# Designing a minibinder for the transcriptional regulator MraZ

The target is MraZ from Rhodothermales.

Target sequence: MAGFKGQAENTIDGKGRLPVPAKMRRELTPDAKSTFVATRGVEQCILLYPLDEWEVIEERIREKNQFVTANRGFVRTLLRWADELTLDAQGRIALPKPLLKFAGLEPGQKVSVLGIMDRLEVWNTETLDAHEDDQEESYESLAERVMGEDGI

Starting binder sequence: GEDDDELTEEQKAFLDALEARLRELERDPDLITDADFDDYDRFNELAVENGYVARNRRWRRLQRRLAAVHDAFFRRFLRGP

Backbone model:
């Protein structure tokens, strides 16, 4: 089971390839077969699941394919953009253009790769920084709401 | 740029409705439906149309709130009962 942690910065090369940080590649189990499944994040980023973690997700989807309509919408959202990306000999994956466009990434742009236990998140670094700046404002607004609203 | 100045009135109205719906979903994620995922798809299309670095603060804040609701649903979906 992968246990990704930390953050690293890299750059997308001219072919749209992302060097996956060595510290994160070392966390892959043999069952991942050097392969990530990439898909859209809910935020404007790319999610990378090791293949073995993705297989757990797929099994859960099969178990949950029932009459609940939200399950269908969720499954469609998750699978629509999914693509299997195998590491090359240099530890790089070739990111599909639709995912790059979604994440606001072009060749030469700085990329932040975040490890979050069972997956990696690939961000345009400027977008990630903007979200962090918003976090400070959101926390401040939440504190005002807690102090000023019915509830506390 | 300014939070709403980069958006059309139609886009502002869409975000207004989405925000109102998000307040309901934040209280009870079990209310989420296919229509909410359709709105999420539309929201993502707007995100792509507005640029590669998220320059609109309202959009980014709504995205964070959507992410929290989807994460709650995702965890319940994958963890079982």
């Amino acid at each position: 089971m992968a246990g990704f942690k930390g953050q690293a910065e890299n750059t997308i090369d001219g072919k749209g390839r992302l060097p996956v940080p060595a510290k994160m590649r070392r966390e892959l189990t043999p069952d991942a077969k050097s392969t990530f499944v990439a898909t859209r994040g809910v935020e404007q980023c790319i999610l990378l699941y090791p293949l073995d973690e993705w297989e757990v997700i797929e099994e859960r989807i099969r178990e949950k394919n029932q009459f609940v309509t939200a399950n269908r919408g969720f499954v469609r959202t998750l699978l629509r953009w999914a693509d299997e990306l195998t590491l090359d000999a240099q530890g790089r994956i070739a990111l599909p253009k639709p995912l790059l466009k979604f994440a606001g990434l072009e060749p030469g742009q700085k990329v932040s790769v975040l490890g979050i236990m069972d997956r990696l998140e690939v961000w345009n670094t400027e977008t990630l920084d903007a979200h962090e700046d918003d976090q400070e404002e959101s926390y401040e607004s939440l504190a005002e709401r807690v102090m000023g609203e019915d509830g506390i | 740029g300014e939070d709403d100045d980069e958006l059309t009135e139609e886009q502002k109205a869409f975000l207004d409705a989405l925000e109102a719906r998000l307040r309901e979903l934040e209280r009870d994620p079990d209310l989420i439906t296919d229509a909410d995922f359709d709105d999420y798809d539309r929201f993502n299309e707007l995100a792509v149309e507005n640029g590669y670095v998220a320059r609109n603060r309202r959009w980014r804040r709504l995205q964070r709130r959507l992410a929290a609701v989807h994460d709650a649903f995702f965890r319940r979906f994958l963890r079982g009962p």

All structures and effects on binding described here are computed, and none has been tested by experiment.

Trial 1. The binder receives Y52E/F77Q. Its loop residue Tyr52 has no steady contact, while Phe77, in helix 3, lies against target Arg60, Ile61, Lys64, Asn71 and Phe74. For binding to the target, the pair is predicted to be harmful. Glu52 remains unengaged, Gln77 keeps only the Phe74 contact and a backbone hydrogen bond to target Lys64, and the binder shifts position. A polar amide probably fills this largely nonpolar site less well than a ring, although the mutations are not tested separately. The starting design remains the parent, the best design so far.

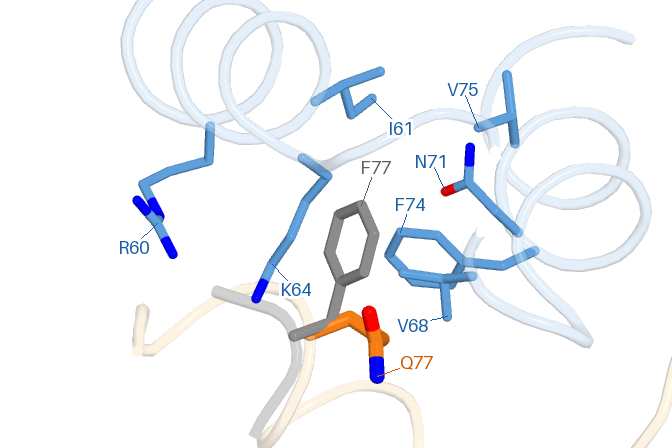
F77Q near target Arg60, Ile61, Lys64 and Phe74, with the old side chain in gray, the new one in orange and target residues in blue. Only one of the repeated predictions is pictured each time, with dashes for its possible hydrogen bonds; some don't hold up in repeat predictions, and the text doesn't count them.

Trial 2. Consider R57N/F74L, both in helix 3. Binder Arg57 forms salt bridges with target Asp134 and Glu137, and binder Phe74 touches the target's own Phe74. Relative to the parent, predicted affinity is lowered. Leu74 preserves the hydrophobic contact, but Asn57 finds no steady partner. Removing a positive charge from an acidic patch is a plausible cause, though the smaller side chain at 74 may contribute. Neither mutation is kept.

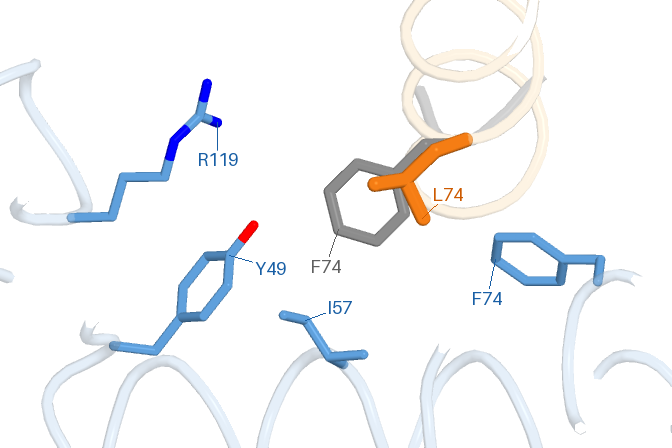
F74L beside target Tyr49, Ile57, Phe74 and Arg119.

Trial 3. D34E/R64T alters helices 2 and 3. Binder Asp34 touches target Thr69, pairs with Arg72 and hydrogen-bonds to the Gly73 backbone. Binder Arg64 pairs with target Glu43 and rests against His131. The bottom line is improved binding in the model. Glu34 forms salt bridges with both Arg72 and Arg76 of the target, presumably helped by its extra methylene, while binder Asp41 loses its link to Arg76. Thr64 holds target Glu43 through a hydrogen bond. The credit cannot be divided, and both mutations enter the parent.

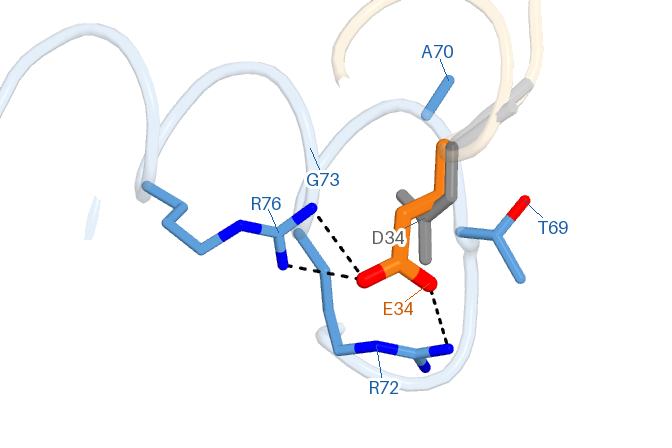
D34E among target Thr69, Arg72, Gly73 and Arg76.

Trial 4. The mutations are V48I/R79E. Binder Val48, in helix 2, sits against target Lys101 and Phe102, and Arg79, in helix 3, only grazes target Arg60. For binding, the pair is predicted to be inconsequential. Ile48 meets the same partners as valine, and Glu79 stays marginal, so neither the added carbon nor the reversed charge appears to find anything new. The parent is unchanged.

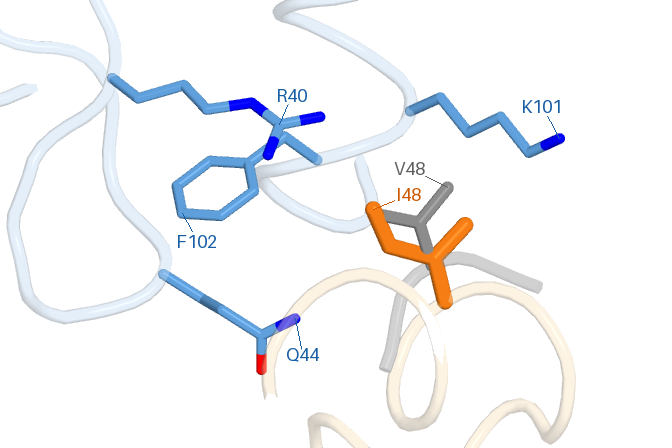
V48I next to target Lys101 and Phe102.

Trial 5. Consider V53A/F74V. The binder's loop residue Val53 touches target Gln44, and binder Phe74 still meets target Phe74. Predicted affinity is neither raised nor lowered. Ala53 only brushes target Gln44 and Thr127, while Val74 retains the Phe74 contact. Position 74 thus seems able to manage without a ring, which points tentatively to Arg57 as the costlier loss in trial 2. The pair is not adopted.

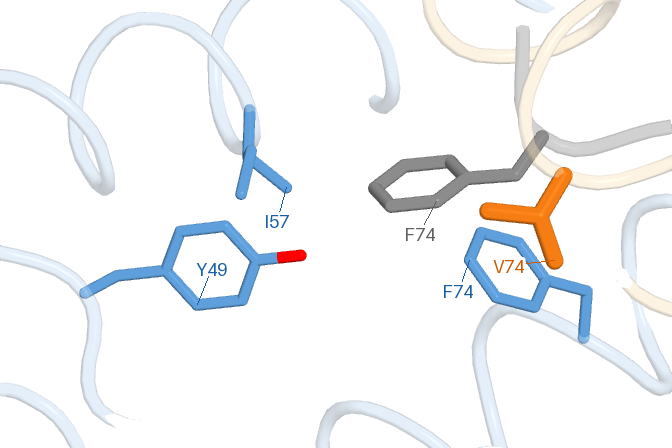
F74V facing target Tyr49, Ile57 and Phe74.

Trial 6. F73Y adds a hydroxyl to a helix 3 ring that contacts target Ala70, Asn71 and Phe74. The computed result is that binding is essentially unaffected. Tyr73 keeps these contacts and adds hydrogen bonding to the side chain and backbone of target Asn71. Such bonds may merely repay the cost of removing water from the polar groups. The parent keeps Phe73.

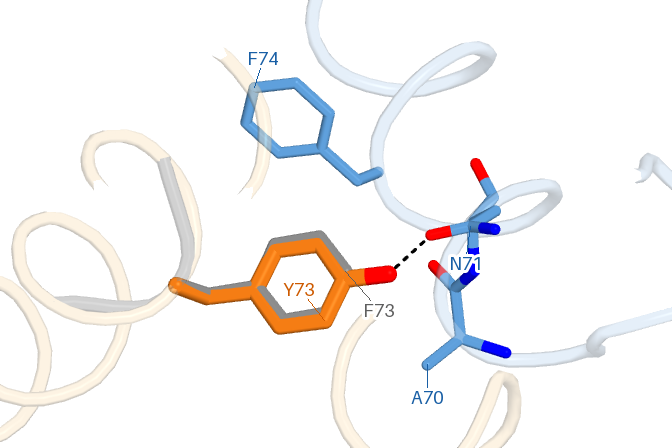
F73Y with target Ala70, Asn71 and Phe74.

Trial 7. N44A shortens a helix 2 residue that rests on target Phe102. The mutation is predicted to benefit binding. Ala44 touches target Arg40 as well as Phe102. Elsewhere, binder Asp41 gains a salt bridge with target Arg80, and binder Gln63 switches its hydrogen bond from target His131 to Gln44. Alanine favors helices and removes a polar amide from beside an aromatic ring, either of which could explain the gain. Ala44 is carried forward.

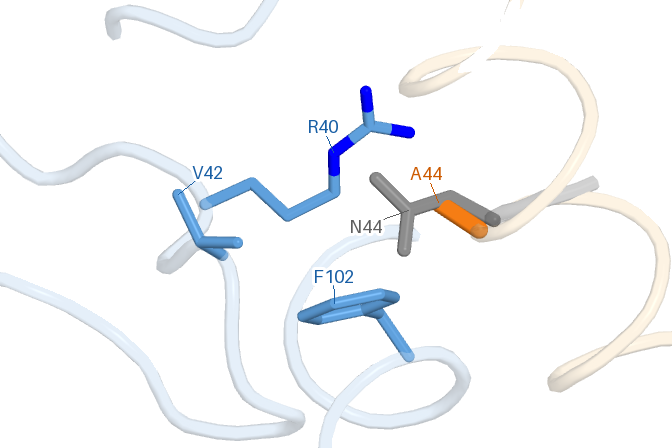
N44A near target Arg40, Val42 and Phe102.

Trial 8. Consider R61E/F73A, both in helix 3. Binder Arg61 lies against target Asp134 and hydrogen-bonds to Ser138, while Phe73 covers target Ala70 and Phe74. Predicted affinity falls below that of the parent. Glu61 makes no steady contact, Ala73 reaches only target Phe74, and binder Glu34 and Phe37 lose some packing. An acid facing an acidic patch and the removal of a ring could each be responsible. Both are discarded.

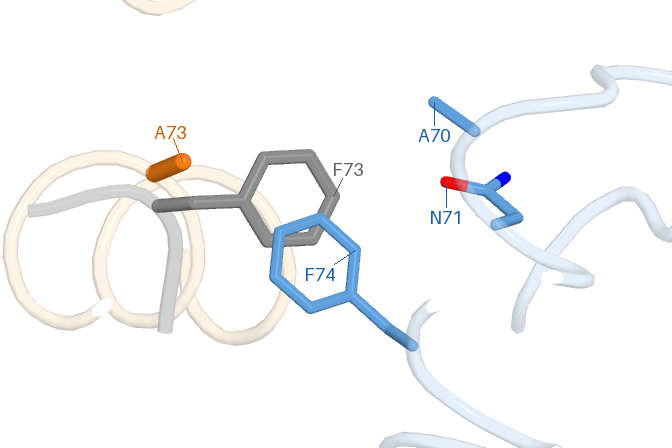
F73A opposite target Ala70, Asn71 and Phe74.

Trial 9. The binder receives V53A/D71E. In this parent, Val53 makes only glancing contact with target Gln44 and Thr127, as does Asp71, in helix 3, with target Arg119. The net prediction is improved binding. Ala53 settles against Gln44, and Glu71 forms a salt bridge with Arg119. Binder Arg75 also pairs with target Asp118, despite coming near the like charge of Arg119, while binder Ala44 eases away from target Phe102. Glutamate's longer reach is an attractive explanation, but it is not isolated from V53A. Both join the parent.

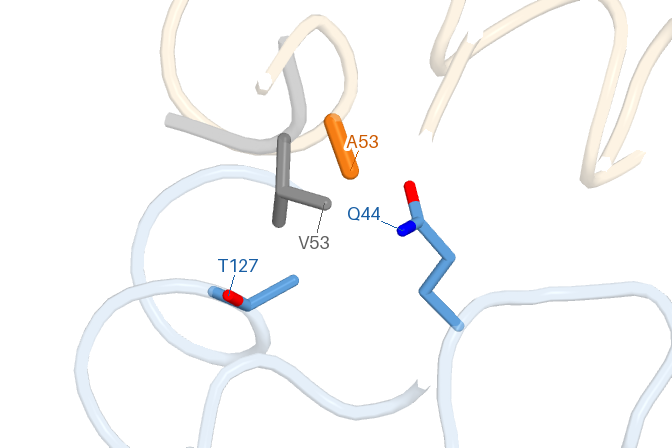
V53A beside target Gln44 and Thr127.

Trial 10. In F37L/A53S, the residues replaced are binder Phe37, which extends from helix 2 over target Ala70, Gly73 and Phe74, and Ala53, which touches target Gln44. For binding, the pair is predicted to be very harmful. Leu37 retains only the Gly73 contact, while Ser53 stays against Gln44 and adds a hydrogen bond to it. Glycine leaves an open patch on the target helix, which a broad ring probably covers better than leucine does. The serine's share is unclear from this pair alone, and the parent stands.

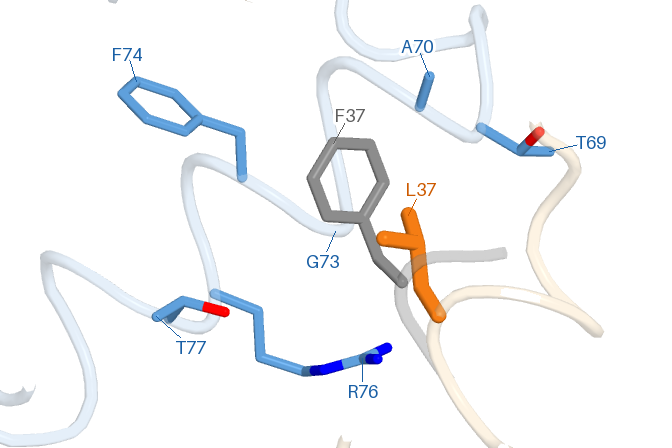
F37L over target Ala70, Gly73 and Phe74.

Trial 11. Consider E34N/F37K. Binder Glu34 pairs with target Arg72 and Arg76, and Phe37 covers the nonpolar patch around target Gly73. Predicted affinity is sharply lowered. Asn34 offers only a hydrogen bond to the Gly73 backbone, and Lys37 touches target Gly73 and Thr77. Binder Asp38 and Asp41 also lose their salt bridges. Removing an acid and adding a base beside the target's arginines, while giving up the ring, probably undermines both charge pairing and packing. Neither mutation is retained.

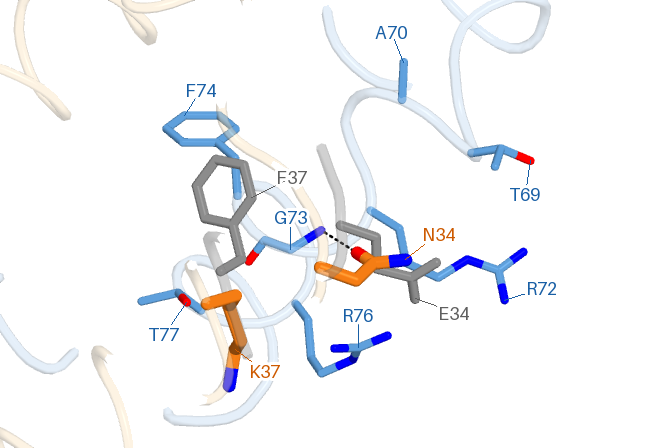
E34N/F37K near target Arg72, Gly73, Phe74, Arg76 and Thr77.

Trial 12. A67P places proline within helix 3, where binder Ala67 nestles against target Val42 and Glu43. The bottom line is far poorer predicted binding. The binder cannot be placed reliably on the target, so no new contacts can be described. Proline lacks the backbone amide hydrogen that a helix needs and probably distorts this one where it meets the target. Ala67 stays.

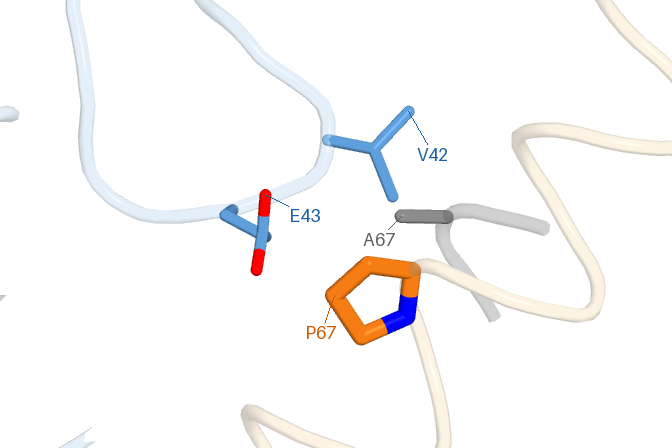
A67P at target Val42 and Glu43.

Trial 13. F37L is now made alone, again replacing the ring that covers target Ala70, Gly73 and Phe74. It is predicted to harm binding. Leu37 touches Gly73 and Phe74 but misses Ala70, and the salt bridge from binder Asp41 to target Arg80 disappears. This isolates the value of phenylalanine over leucine. The larger loss in trial 10 suggests that Ser53 added a penalty there, despite its hydrogen bond. The parent keeps Phe37.

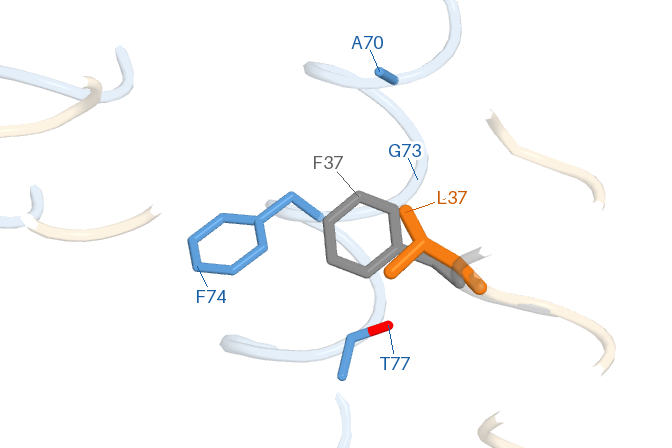
F37L against target Ala70, Gly73, Phe74 and Thr77.

Trial 14. Consider R75V/R76P, late in helix 3. Binder Arg75 pairs with target Asp118 and lies near Arg119, while binder Arg76 scarcely reaches target Lys64. Relative to the parent, modeled affinity is lowered. Val75 has no steady partner, Pro76 remains peripheral, and binder Glu71 loses its salt bridge to target Arg119. The lost charge pairs and a helix disturbed by proline are both plausible causes. The pair is dropped.

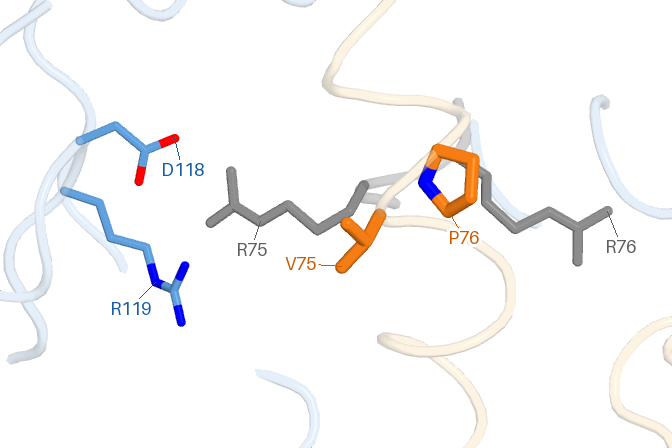
R75V/R76P near target Asp118 and Arg119.

Trial 15. E45D shortens an acidic residue in helix 2 that has no steady contact with the target. In the prediction, binding is about the same. Asp45 forms salt bridges with target Arg40 and Arg80, while binder Arg61 loses its hydrogen bond to target Ser138. The contacts do not clearly explain why there is no gain, although exposed salt bridges often contribute little. Glu45 remains.

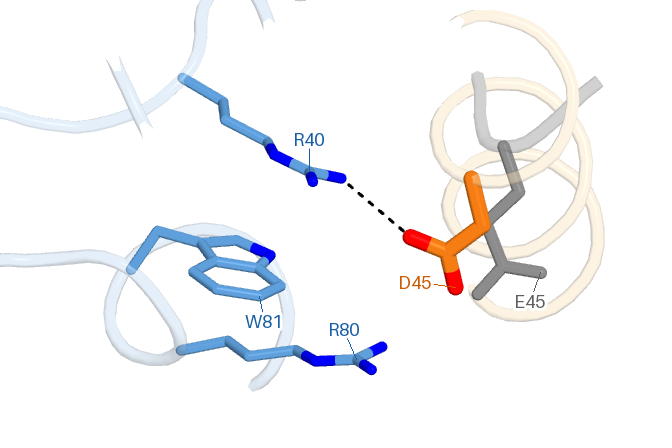
E45D with target Arg40, Arg80 and Trp81.

Trial 16. A44V/A67E enlarges two binder alanines. Ala44 now lies at the fringe of target Arg40 and Phe102, and Ala67 fits against target Val42 and Glu43. For binding, the pair is predicted to be strongly detrimental. Val44 touches Phe102, and Glu67 hydrogen-bonds to target His131 but brings its negative charge close to target Glu43. Binder Asp41 and Ala53 lose their hold on target Arg80 and Gln44, respectively. Repulsion and crowding at 67 are likely causes, though valine may also contribute. Neither is kept.

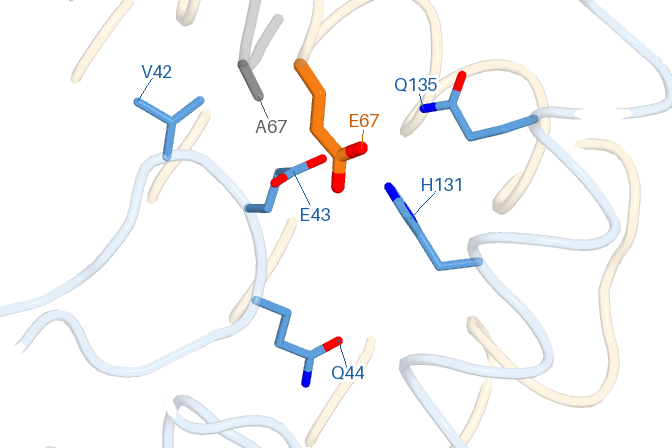
A67E among target Val42, Glu43, Gln44 and His131.

The best design is the one from trial 9, carrying D34E/N44A/V53A/R64T/D71E. It is predicted to bind far better than the starting design, and its interface is modeled with confidence.

Final binder sequence: GEDDDELTEEQKAFLDALEARLRELERDPDLITEADFDDYDRFAELAVENGYAARNRRWRRLQTRLAAVHEAFFRRFLRGP

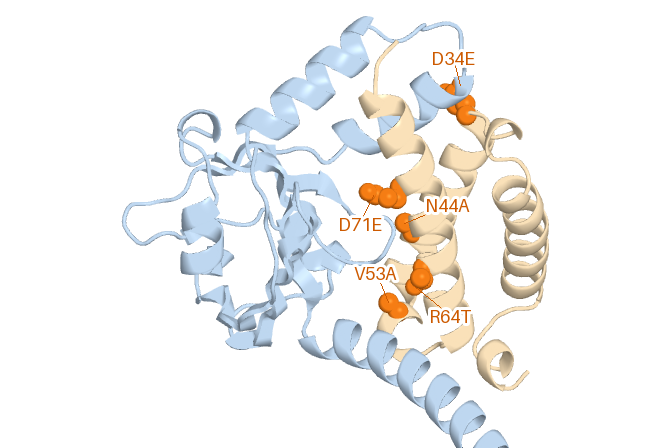
The final complex, with the target in pale blue, the binder in pale orange and side chains that differ from the start as orange spheres.

The predictions favor a binder that covers the nonpolar surface around target Ala70, Gly73 and Phe74. Phenylalanine at binder position 37 has the most direct support. Rings at 73 and 77 also appear useful, with tyrosine acceptable at 73, while 74 seems to tolerate a smaller hydrophobic residue. Valine or isoleucine at 48 suits target Lys101 and Phe102.

Around this surface, the predictions favor complementary charges with enough reach, though the evidence comes mostly from paired mutations. Binder Glu34, Asp38 and Asp41 meet target Arg72, Arg76 and Arg80, and binder Glu71 and Arg75 meet target Arg119 and Asp118. Binder arginines at 57, 60 and 61 face the acidic region around target Asp134 and Glu137. The favored design has small residues elsewhere, with alanine at 44, 53 and 67 and threonine at 64.

The predictions argue against proline within helix 3, an acid facing target Glu43 or Asp134, a base beside the target's arginine cluster, and shrinking the rings at 37, 73 or 77. An extra hydrogen bond or salt bridge does not by itself ensure better predicted binding.